Tuning a helical minibinder against a DUF2531 family protein

The starting design was a 93-residue minibinder that laid its first and fourth helices across the strands and adjoining loops of a DUF2531 family protein from Stenotrophomonas koreensis. All structures were computed, and every change in binding comes from how a structure prediction model rated the variant's interface, with nothing measured.

Target sequence: MGMIGSWLLLAAVAAADTQWQPPPAELRGVWFQQDPEQLQCQRLLQARDPWEHEGSVLIGALWIDDRVLHNWADYGEGDIHQVVRSVQVSPTQWQLEVSVGIDTLPDLEQDSSFPLWLSLADGVLVWHEQTGQRYTRAWQRCSDLPPRPDGN

Starting binder sequence: SKGEILAFYYLSNLEYFKENASDEKLKEIFKELIEKLKELKEKGLEKEKFKKLSEKIFEALKEAVKKDKNPAIKDSKEDVEALQFVKDKLVAN

A model of the two together, with the target as the first chain:
């Protein structure tokens, strides 16, 4: 089957031309860790302009869009992950390989990648890393992504 | 399934605790829990056995976080709390 060989060759060429993959569409949105009073989420939902004060209402959020998974800190800084490879292993589970930049986008040549497991069930996103020190966190969805600022 | 999601994260955390626990008694407990969990997964995660095993898993993880000397274990408190939240959310009545 020449199509299997052609597929493998096309995939290798595509990987060479395409550095980053989009995060899974099902996971996109703004997430916060469990807070009994949901104060962080309520502040975001009540904000007239979530981009005022350098996006201070987003501090502590996990922002997932079509480019990054961003653990949001002051001034839009924090850990910014980009996806090297994404495999959906079930309807609710993904195995990603990500690179992370601290306060900036990661660099493919300088920043190594690591496995990231994501599971989604009952509005809960489980974020799990197994590289070096293990890291497991649970997130709840707050909102869709706010509209981007008007050119500024 | 919800049980399979929990079992995956249980297994990953139990392996980490077994590898890093400084107390040999705790290492043996984690080894036993891993073996029981793998066996239960193979047999379809029977609900009552999984519930009882989950309780033993959290008892062991929480004891290790409280008592073990290795920072890798002591620094895992938030991981155990996240896992507890997931369990409570996914298996709530």
């Amino acid at each position: 089957m020449g199509m299997i060989g052609s597929w493998l060759l096309l995939a290798a060429v595509a990987a060479a031309d395409t550095q980053w993959q989009p995060p899974p569409a099902e996971l996109r949105g703004v997430w916060f860790q469990q807070d009994p009073e949901q104060l962080q989420c309520q502040r975001l939902l009540q904000a007239r302009d979530p981009w005022e004060h350098e996006g201070s209402v987003l501090i502590g959020a996990l922002w997932i869009d079509d480019r990054v998974l961003h653990n949001w800190a002051d001034y839009g800084e924090g850990d910014i992950h980009q996806v090297v490879r994404s495999v959906q292993v079930s309807p609710t589970q993904w195995q990603l390989e990500v690179s992370v930049g601290i306060d900036t986008l990661p660099d493919l040549e300088q920043d190594s990648s690591f496995p990231l497991w994501l599971s989604l069930a009952d509005g809960v996103l489980v974020w799990h890393e197994q590289t070096g020190q293990r890291y497991t966190r649970a997130w709840q969805r707050c909102s869709d992504l706010p509209p981007r600022p008007d050119g500024n | 399934s919800k049980g399979e999601i929990l079992a995956f994260y249980y297994l990953s955390n139990l392996e980490y605790f077994k590898e890093n626990a400084s107390d040999e008694k705790l290492k043996e407990i984690f080894k036993e829990l891993i073996e029981k969990l793998k066996e239960l997964k193979e047999k379809g995660l029977e609900k009552e056995k999984f519930k009882k095993l989950s309780e033993k898993i959290f008892e062991a993880l929480k004891e290790a976080v409280k008592k073990d000397k290795n920072p890798a274990i002591k620094d895992s408190k938030e991981d155990v709390e996240a896992l507890q939240f997931v369990k409570d959310k996914l298996v709530a009545n």

On binder helix 1, K2 formed a salt bridge with target D122, while I5, F8 and Y9 covered a strand surface that included target W117, S119, V126 and H128. Farther along, S12, N13 and Y16 met target H128 and the loop carrying Q130 and R134. On helix 4, E78 and D79 faced the target's arginines, R134 and R137, and F85, V86, K89 and L90 rested on a patch around target A121, V124 and V126. Each candidate was made from the best design so far, called the template, and compared with it.

The first candidate, F85L in helix 4, was computed to be unfavorable. The phenylalanine had spanned target Q34, V124, A138 and Q140, whereas leucine reached only V124 and A138. The smaller side chain kept the nonpolar contacts but apparently covered too little of the site. F85 was retained.

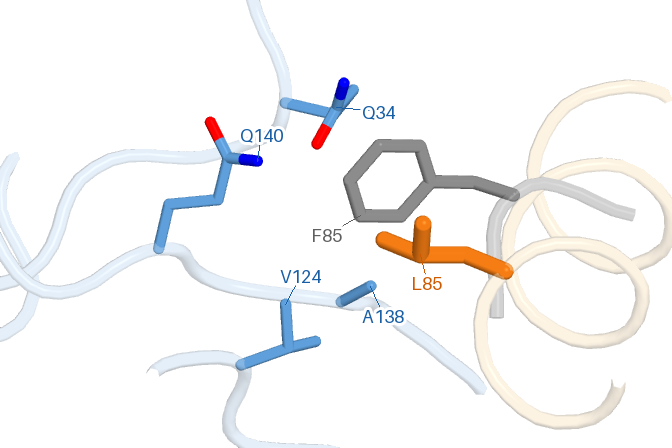
Binder mutation F85L beside target Q34, V124, A138 and Q140, with the old side chain gray, the new one orange and the target's residues blue. Here and below, any dashes link polar atoms that lie close in one sampled model; the description keeps to bonds found in a majority of the models.

Y16E, in helix 1, was predicted to diminish binding sharply. The tyrosine had lain against target R134, and with glutamate the model could no longer place the binder reliably. An acid might seem a natural partner for arginine, but this result suggested that the flat ring offered something an opposite charge could not replace.

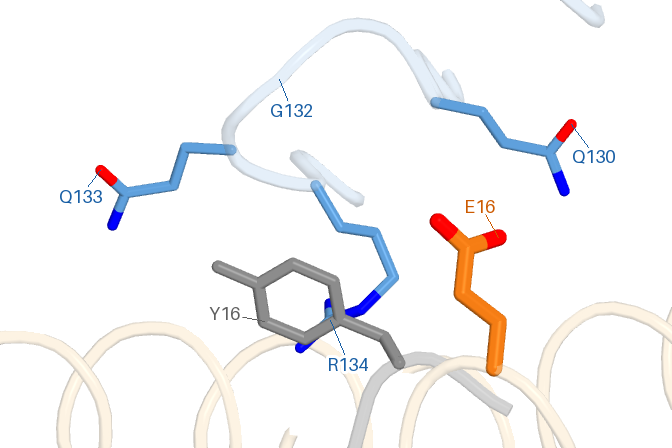
Y16E, laid onto the template's pose, near target Q130, G132, Q133 and R134.

With D79Q in helix 4, computed binding went down. The aspartate had formed salt bridges with target R134 and R137 and a hydrogen bond to the backbone of T136. Glutamine bonded to the R134 backbone instead and lay against Y135 and T136, while binder N13 and S76 lost their hold on R134. The missing charge, the extra length or both could have been responsible, and the mutation was dropped.

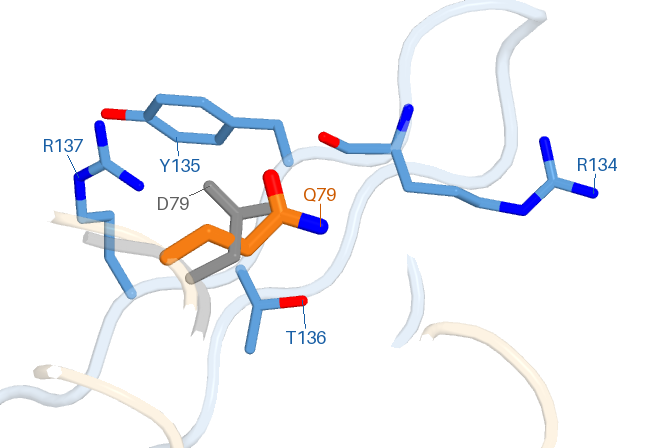
D79Q with target R134, Y135, T136 and R137.

The F17P+V86L candidate was expected to be a much weaker binder. F17, in helix 1, had only grazed target R134, and V86, in helix 4, had rested on target V126. The variant had no dependable bound structure. Proline can disrupt a helix and leucine might have crowded a site that fitted valine, but the two effects could not be separated.

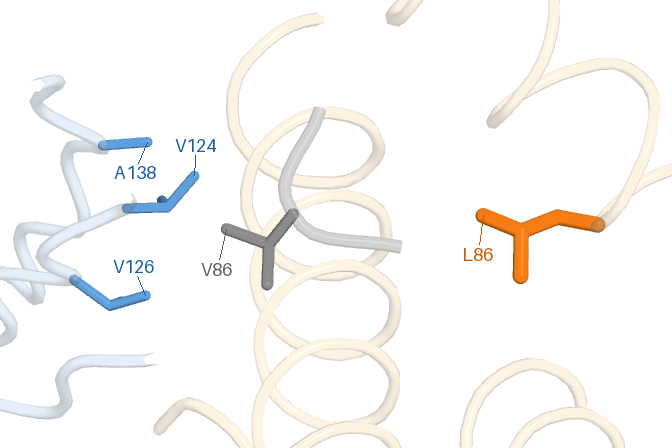
V86L, superimposed on the template's pose, near target V124, V126 and A138.

D75H, in helix 4, left computed binding essentially unchanged. Aspartate and histidine alike merely brushed target Q133, as suits a position at the rim. The contacts of binder N13 and S76 with target R134 disappeared here too, without an evident penalty, which suggested that they mattered little. The starting design remained the template.

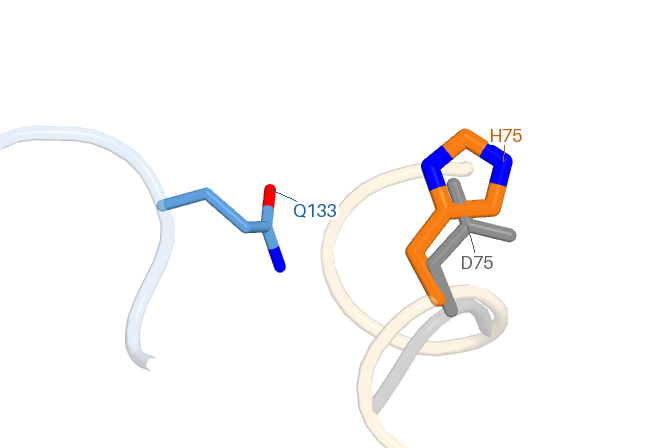
D75H next to target Q133.

S12N+A82Q was expected to hurt binding. In helix 1, serine had donated or accepted hydrogen bonds with target H128 and Q130, whereas asparagine simply leaned on H128. In helix 4, alanine had fitted against target T136 and R137, and glutamine kept R137, left T136 and bonded to the A138 backbone. Binder D79 also lost its salt bridge with target R134, and F85 slipped off target V124. Either larger residue may have pushed the helices out of place, and neither was kept.

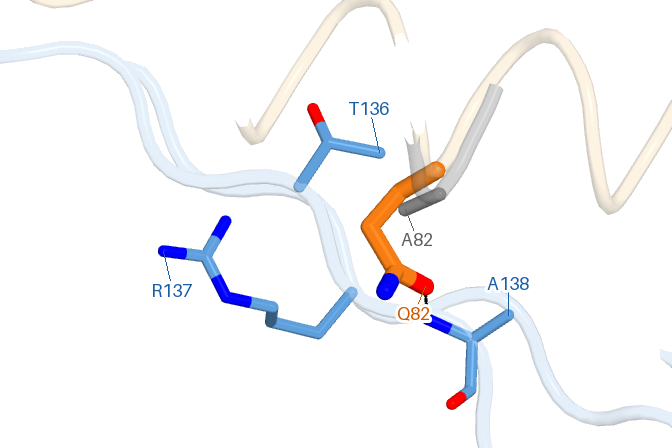
A82Q with target T136, R137 and A138.

Y16F was predicted to boost binding. Phenylalanine lay against target R134 just as tyrosine had, and binder N13 gained a hydrogen bond to target T136. Taken with the glutamate result, this suggested that the ring was the useful part of the residue and the hydroxyl was dispensable, perhaps even a small obstacle to close seating. This candidate became the template.

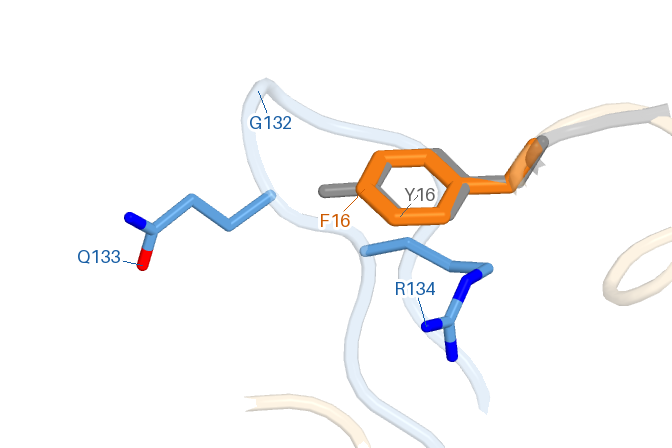
Y16F beside target G132, Q133 and R134.

K2N+F8E, both in helix 1, was computed to be unfavorable. Asparagine gave up the lysine's salt bridge with target D122 and found no lasting partner. Glutamate still touched target W117, but set a charged group where an aromatic ring had met the tryptophan. Binder D79 also came away from target T136, and L90 from D122. Either mutation could plausibly account for the decline, and the template stood.

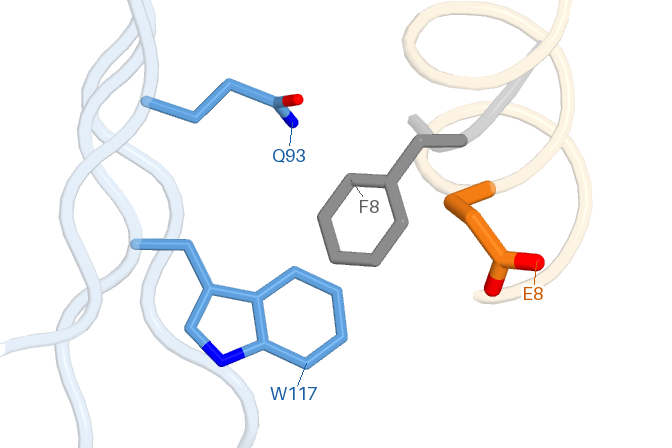
F8E near target Q93 and W117.

For F16I+L90I, computed binding fell steeply. Isoleucine at binder position 16 still touched target R134, while the one at 90, in helix 4, moved from target A121 and D122 to V124. Binder K2 gained packing against D122, but N13 lost its bond to target T136, F85 left Q140 and V86 left V126. Both helices were affected, and this candidate alone could not show which mutation mattered more.

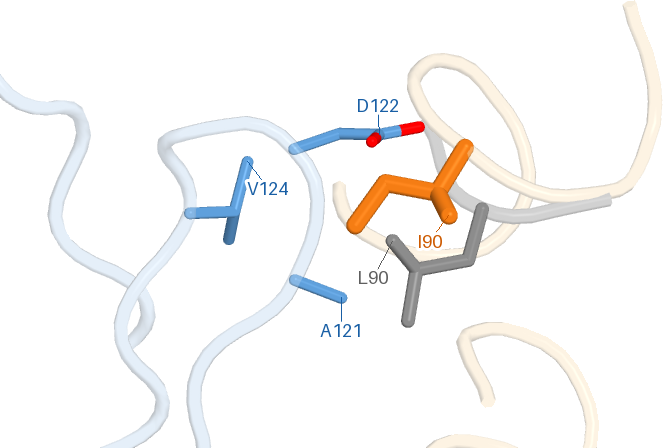
L90I with target A121, D122 and V124.

F16I by itself was also predicted to diminish binding greatly, so it was sufficient for a large loss without L90I. Contact with target R134 persisted, although binder S12 lost its hydrogen bond to target H128. Being nonpolar was evidently not enough at this position. A flat aromatic face can stack against an arginine, which would explain why phenylalanine and tyrosine fared better than isoleucine and glutamate. F16 stayed.

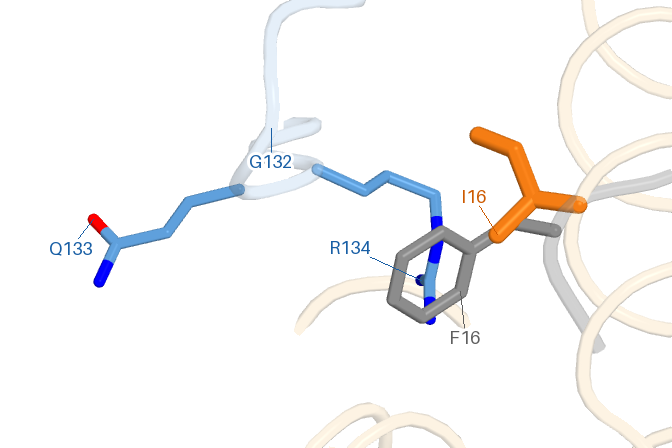
F16I beside target G132, Q133 and R134.

Y9D, in helix 1, was expected to hurt binding severely. The tyrosine had stretched over target S119, V126 and H128 and hydrogen bonded to S119, and its replacement left the model with no trustworthy placement of the binder. A short, charged side chain probably could neither fill that space nor tolerate burial beside the valine. The mutation was discarded.

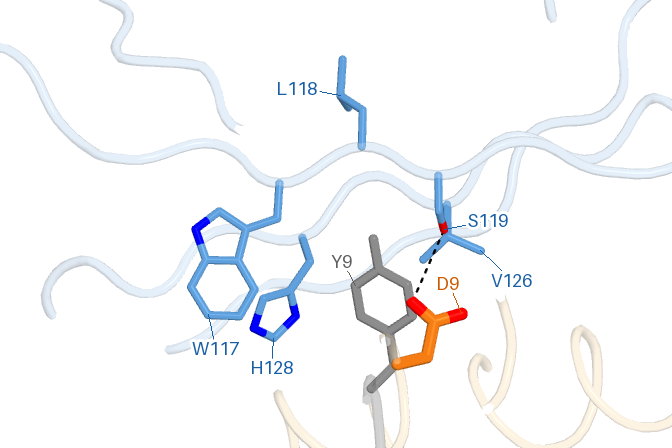
Y9D among target W117, L118, S119, V126 and H128.

K56E+E78K was computed to be roughly neutral. Binder position 56, in helix 3, made no consistent contact with the target in either form. At position 78, lysine lost the glutamate's salt bridge with target R137 but still lay against that residue. Unless the two mutations offset each other, the salt bridge contributed little, as is common for exposed charge pairs. The template did not change.

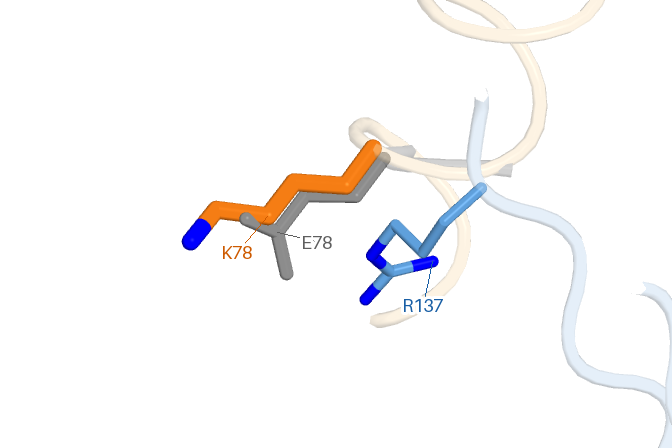
E78K next to target R137.

The F17M+F85M candidate was expected to be a weaker binder. Methionine at 17 lost the faint contact with target R134, while methionine at 85 reached the same target residues as phenylalanine, namely Q34, V124, A138 and Q140. Binder L90 drew away from target D122. The contacts explained little here. A flexible chain may have filled the site less well than a rigid ring, or the loss of F17 may have altered the binder's own packing. Neither mutation was adopted.

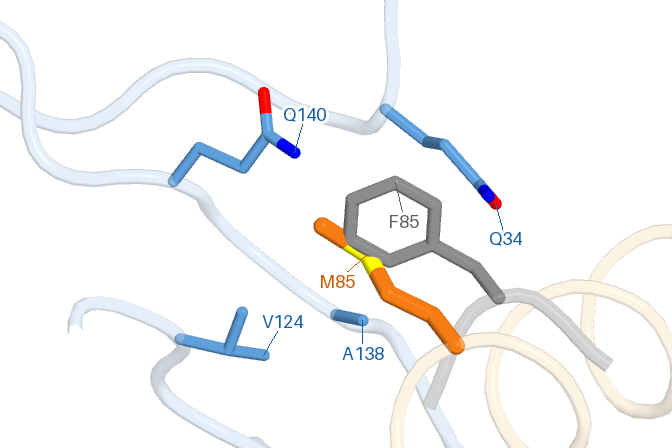
F85M with target Q34, V124, A138 and Q140.

With F85Y, computed binding again went down. Tyrosine kept target Q34 and V124 and formed a hydrogen bond to Q140, but no longer packed against A138 or Q140, and binder D79 lost contact with target T136. The new bond apparently did not repay the poorer fit. Along with the leucine result, this pointed to a site matched to an unsubstituted phenyl ring, and F85 remained.

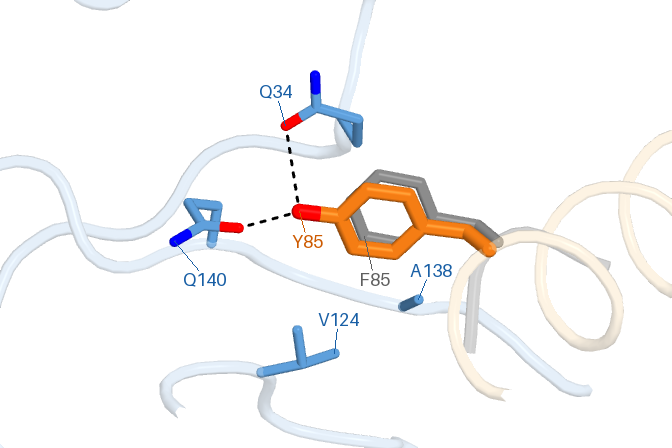
F85Y with target Q34, V124, A138 and Q140.

E78R+D79N was predicted to boost binding substantially. Arginine at 78 hydrogen bonded to target Q33 and lay against R137, despite their like charges. Asparagine at 79 exchanged the aspartate's salt bridges for hydrogen bonds to the backbone of target Q133, R134 and T136. It also bonded to R137 and packed against Y135 and T136, while binder F16 gained contact with target G132.

Unlike aspartate, asparagine can both donate and accept hydrogen bonds, which suits an exposed stretch of backbone. Its shorter reach may explain why it made a fuller set of bonds than glutamine had. Neither mutation was tested alone, however, so the gain belonged to the pair, and both entered the template.

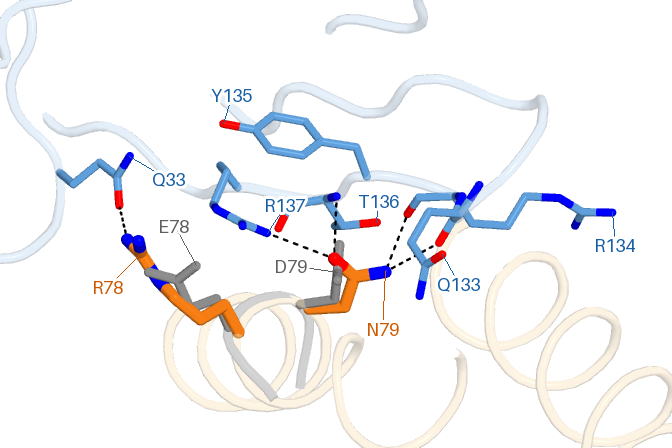
D79N and E78R with target Q33, Q133, R134, Y135, T136 and R137.

F58L+R78K was computed to be favorable. Binder position 58, in helix 3, had no steady contact with the target before or after. Lysine at 78 still rested on target R137, losing the bond to Q33 but also the close approach of like charges, and binder N79 gave up its bond to the Q133 backbone. Reduced repulsion or a change in the binder's internal packing could have helped, though the contacts did not settle the matter. Both mutations were carried forward.

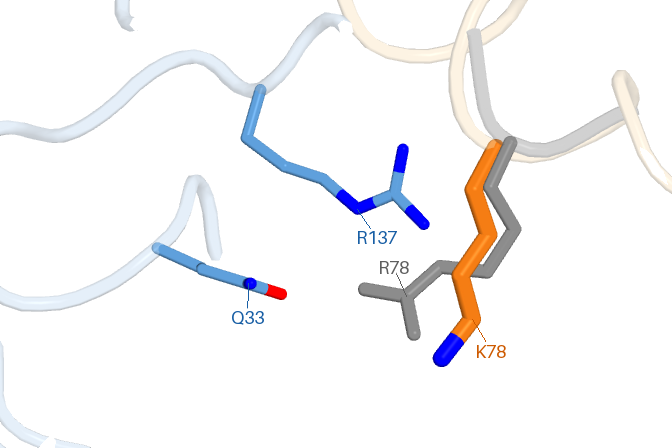
R78K near target Q33 and R137.

Y9W+N79T was expected to be a far weaker binder. Tryptophan still covered target S119, V126 and H128, but lacked the tyrosine's hydrogen bond to S119 and its contact with W117. Threonine kept the bonds to target R137 and the T136 backbone, while losing the R134 backbone and Y135. Binder S12 and N13 picked up contacts with target Q130 and R134, respectively, but I5 left S119 and N13 lost its bond to T136. Either the bulkier ring or the shorter polar side chain could have been at fault, and neither was kept.

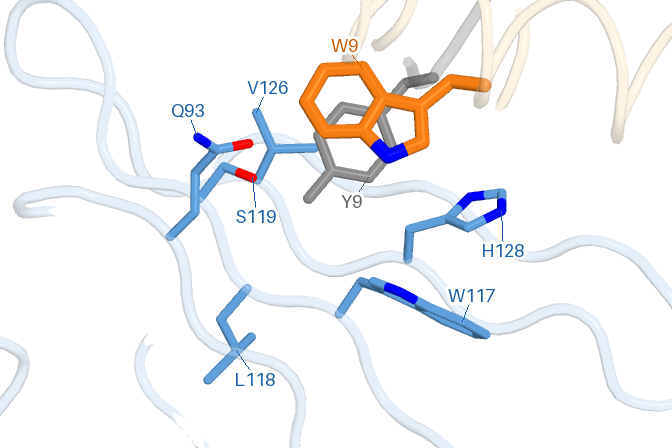
Y9W among target Q93, W117, L118, S119, V126 and H128.

The best design overall was therefore the F58L+R78K candidate, which differed from the start by Y16F+F58L+E78K+D79N. Its interface was modelled with confidence, and it was expected to be a much stronger binder than the starting design.

Final binder sequence: SKGEILAFYYLSNLEFFKENASDEKLKEIFKELIEKLKELKEKGLEKEKFKKLSEKILEALKEAVKKDKNPAIKDSKKNVEALQFVKDKLVAN

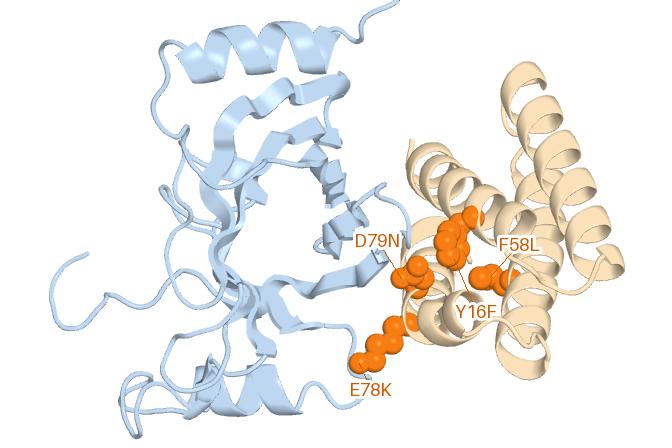
The final complex, with the target pale blue, the binder pale orange and the side chains that differ from the start shown as orange spheres.

Against this target, the predictions favored aromatic side chains at three binder positions: tyrosine at 9, covering target W117, V126 and H128 and bonding to S119; phenylalanine at 16, against target R134; and phenylalanine at 85, across target Q34, V124, A138 and Q140. They also favored asparagine at 79, bonded to the backbone of target R134 and T136, with lysine beside it at 78, although these came from paired mutations. The best design kept K2 opposite target D122, F8 on target W117, small residues at 12 and 82, and nonpolar V86 and L90, all supported only by candidates that changed two positions at once.

The predictions disfavored acids in place of the rings at 9 and 16, isoleucine at 16, glutamine at 79, and leucine or tyrosine at 85. The target's arginines did not call for opposite charges on the binder. They were better served in these models by a flat ring against R134 and a compact, neutral hydrogen-bonding side chain along the neighboring backbone.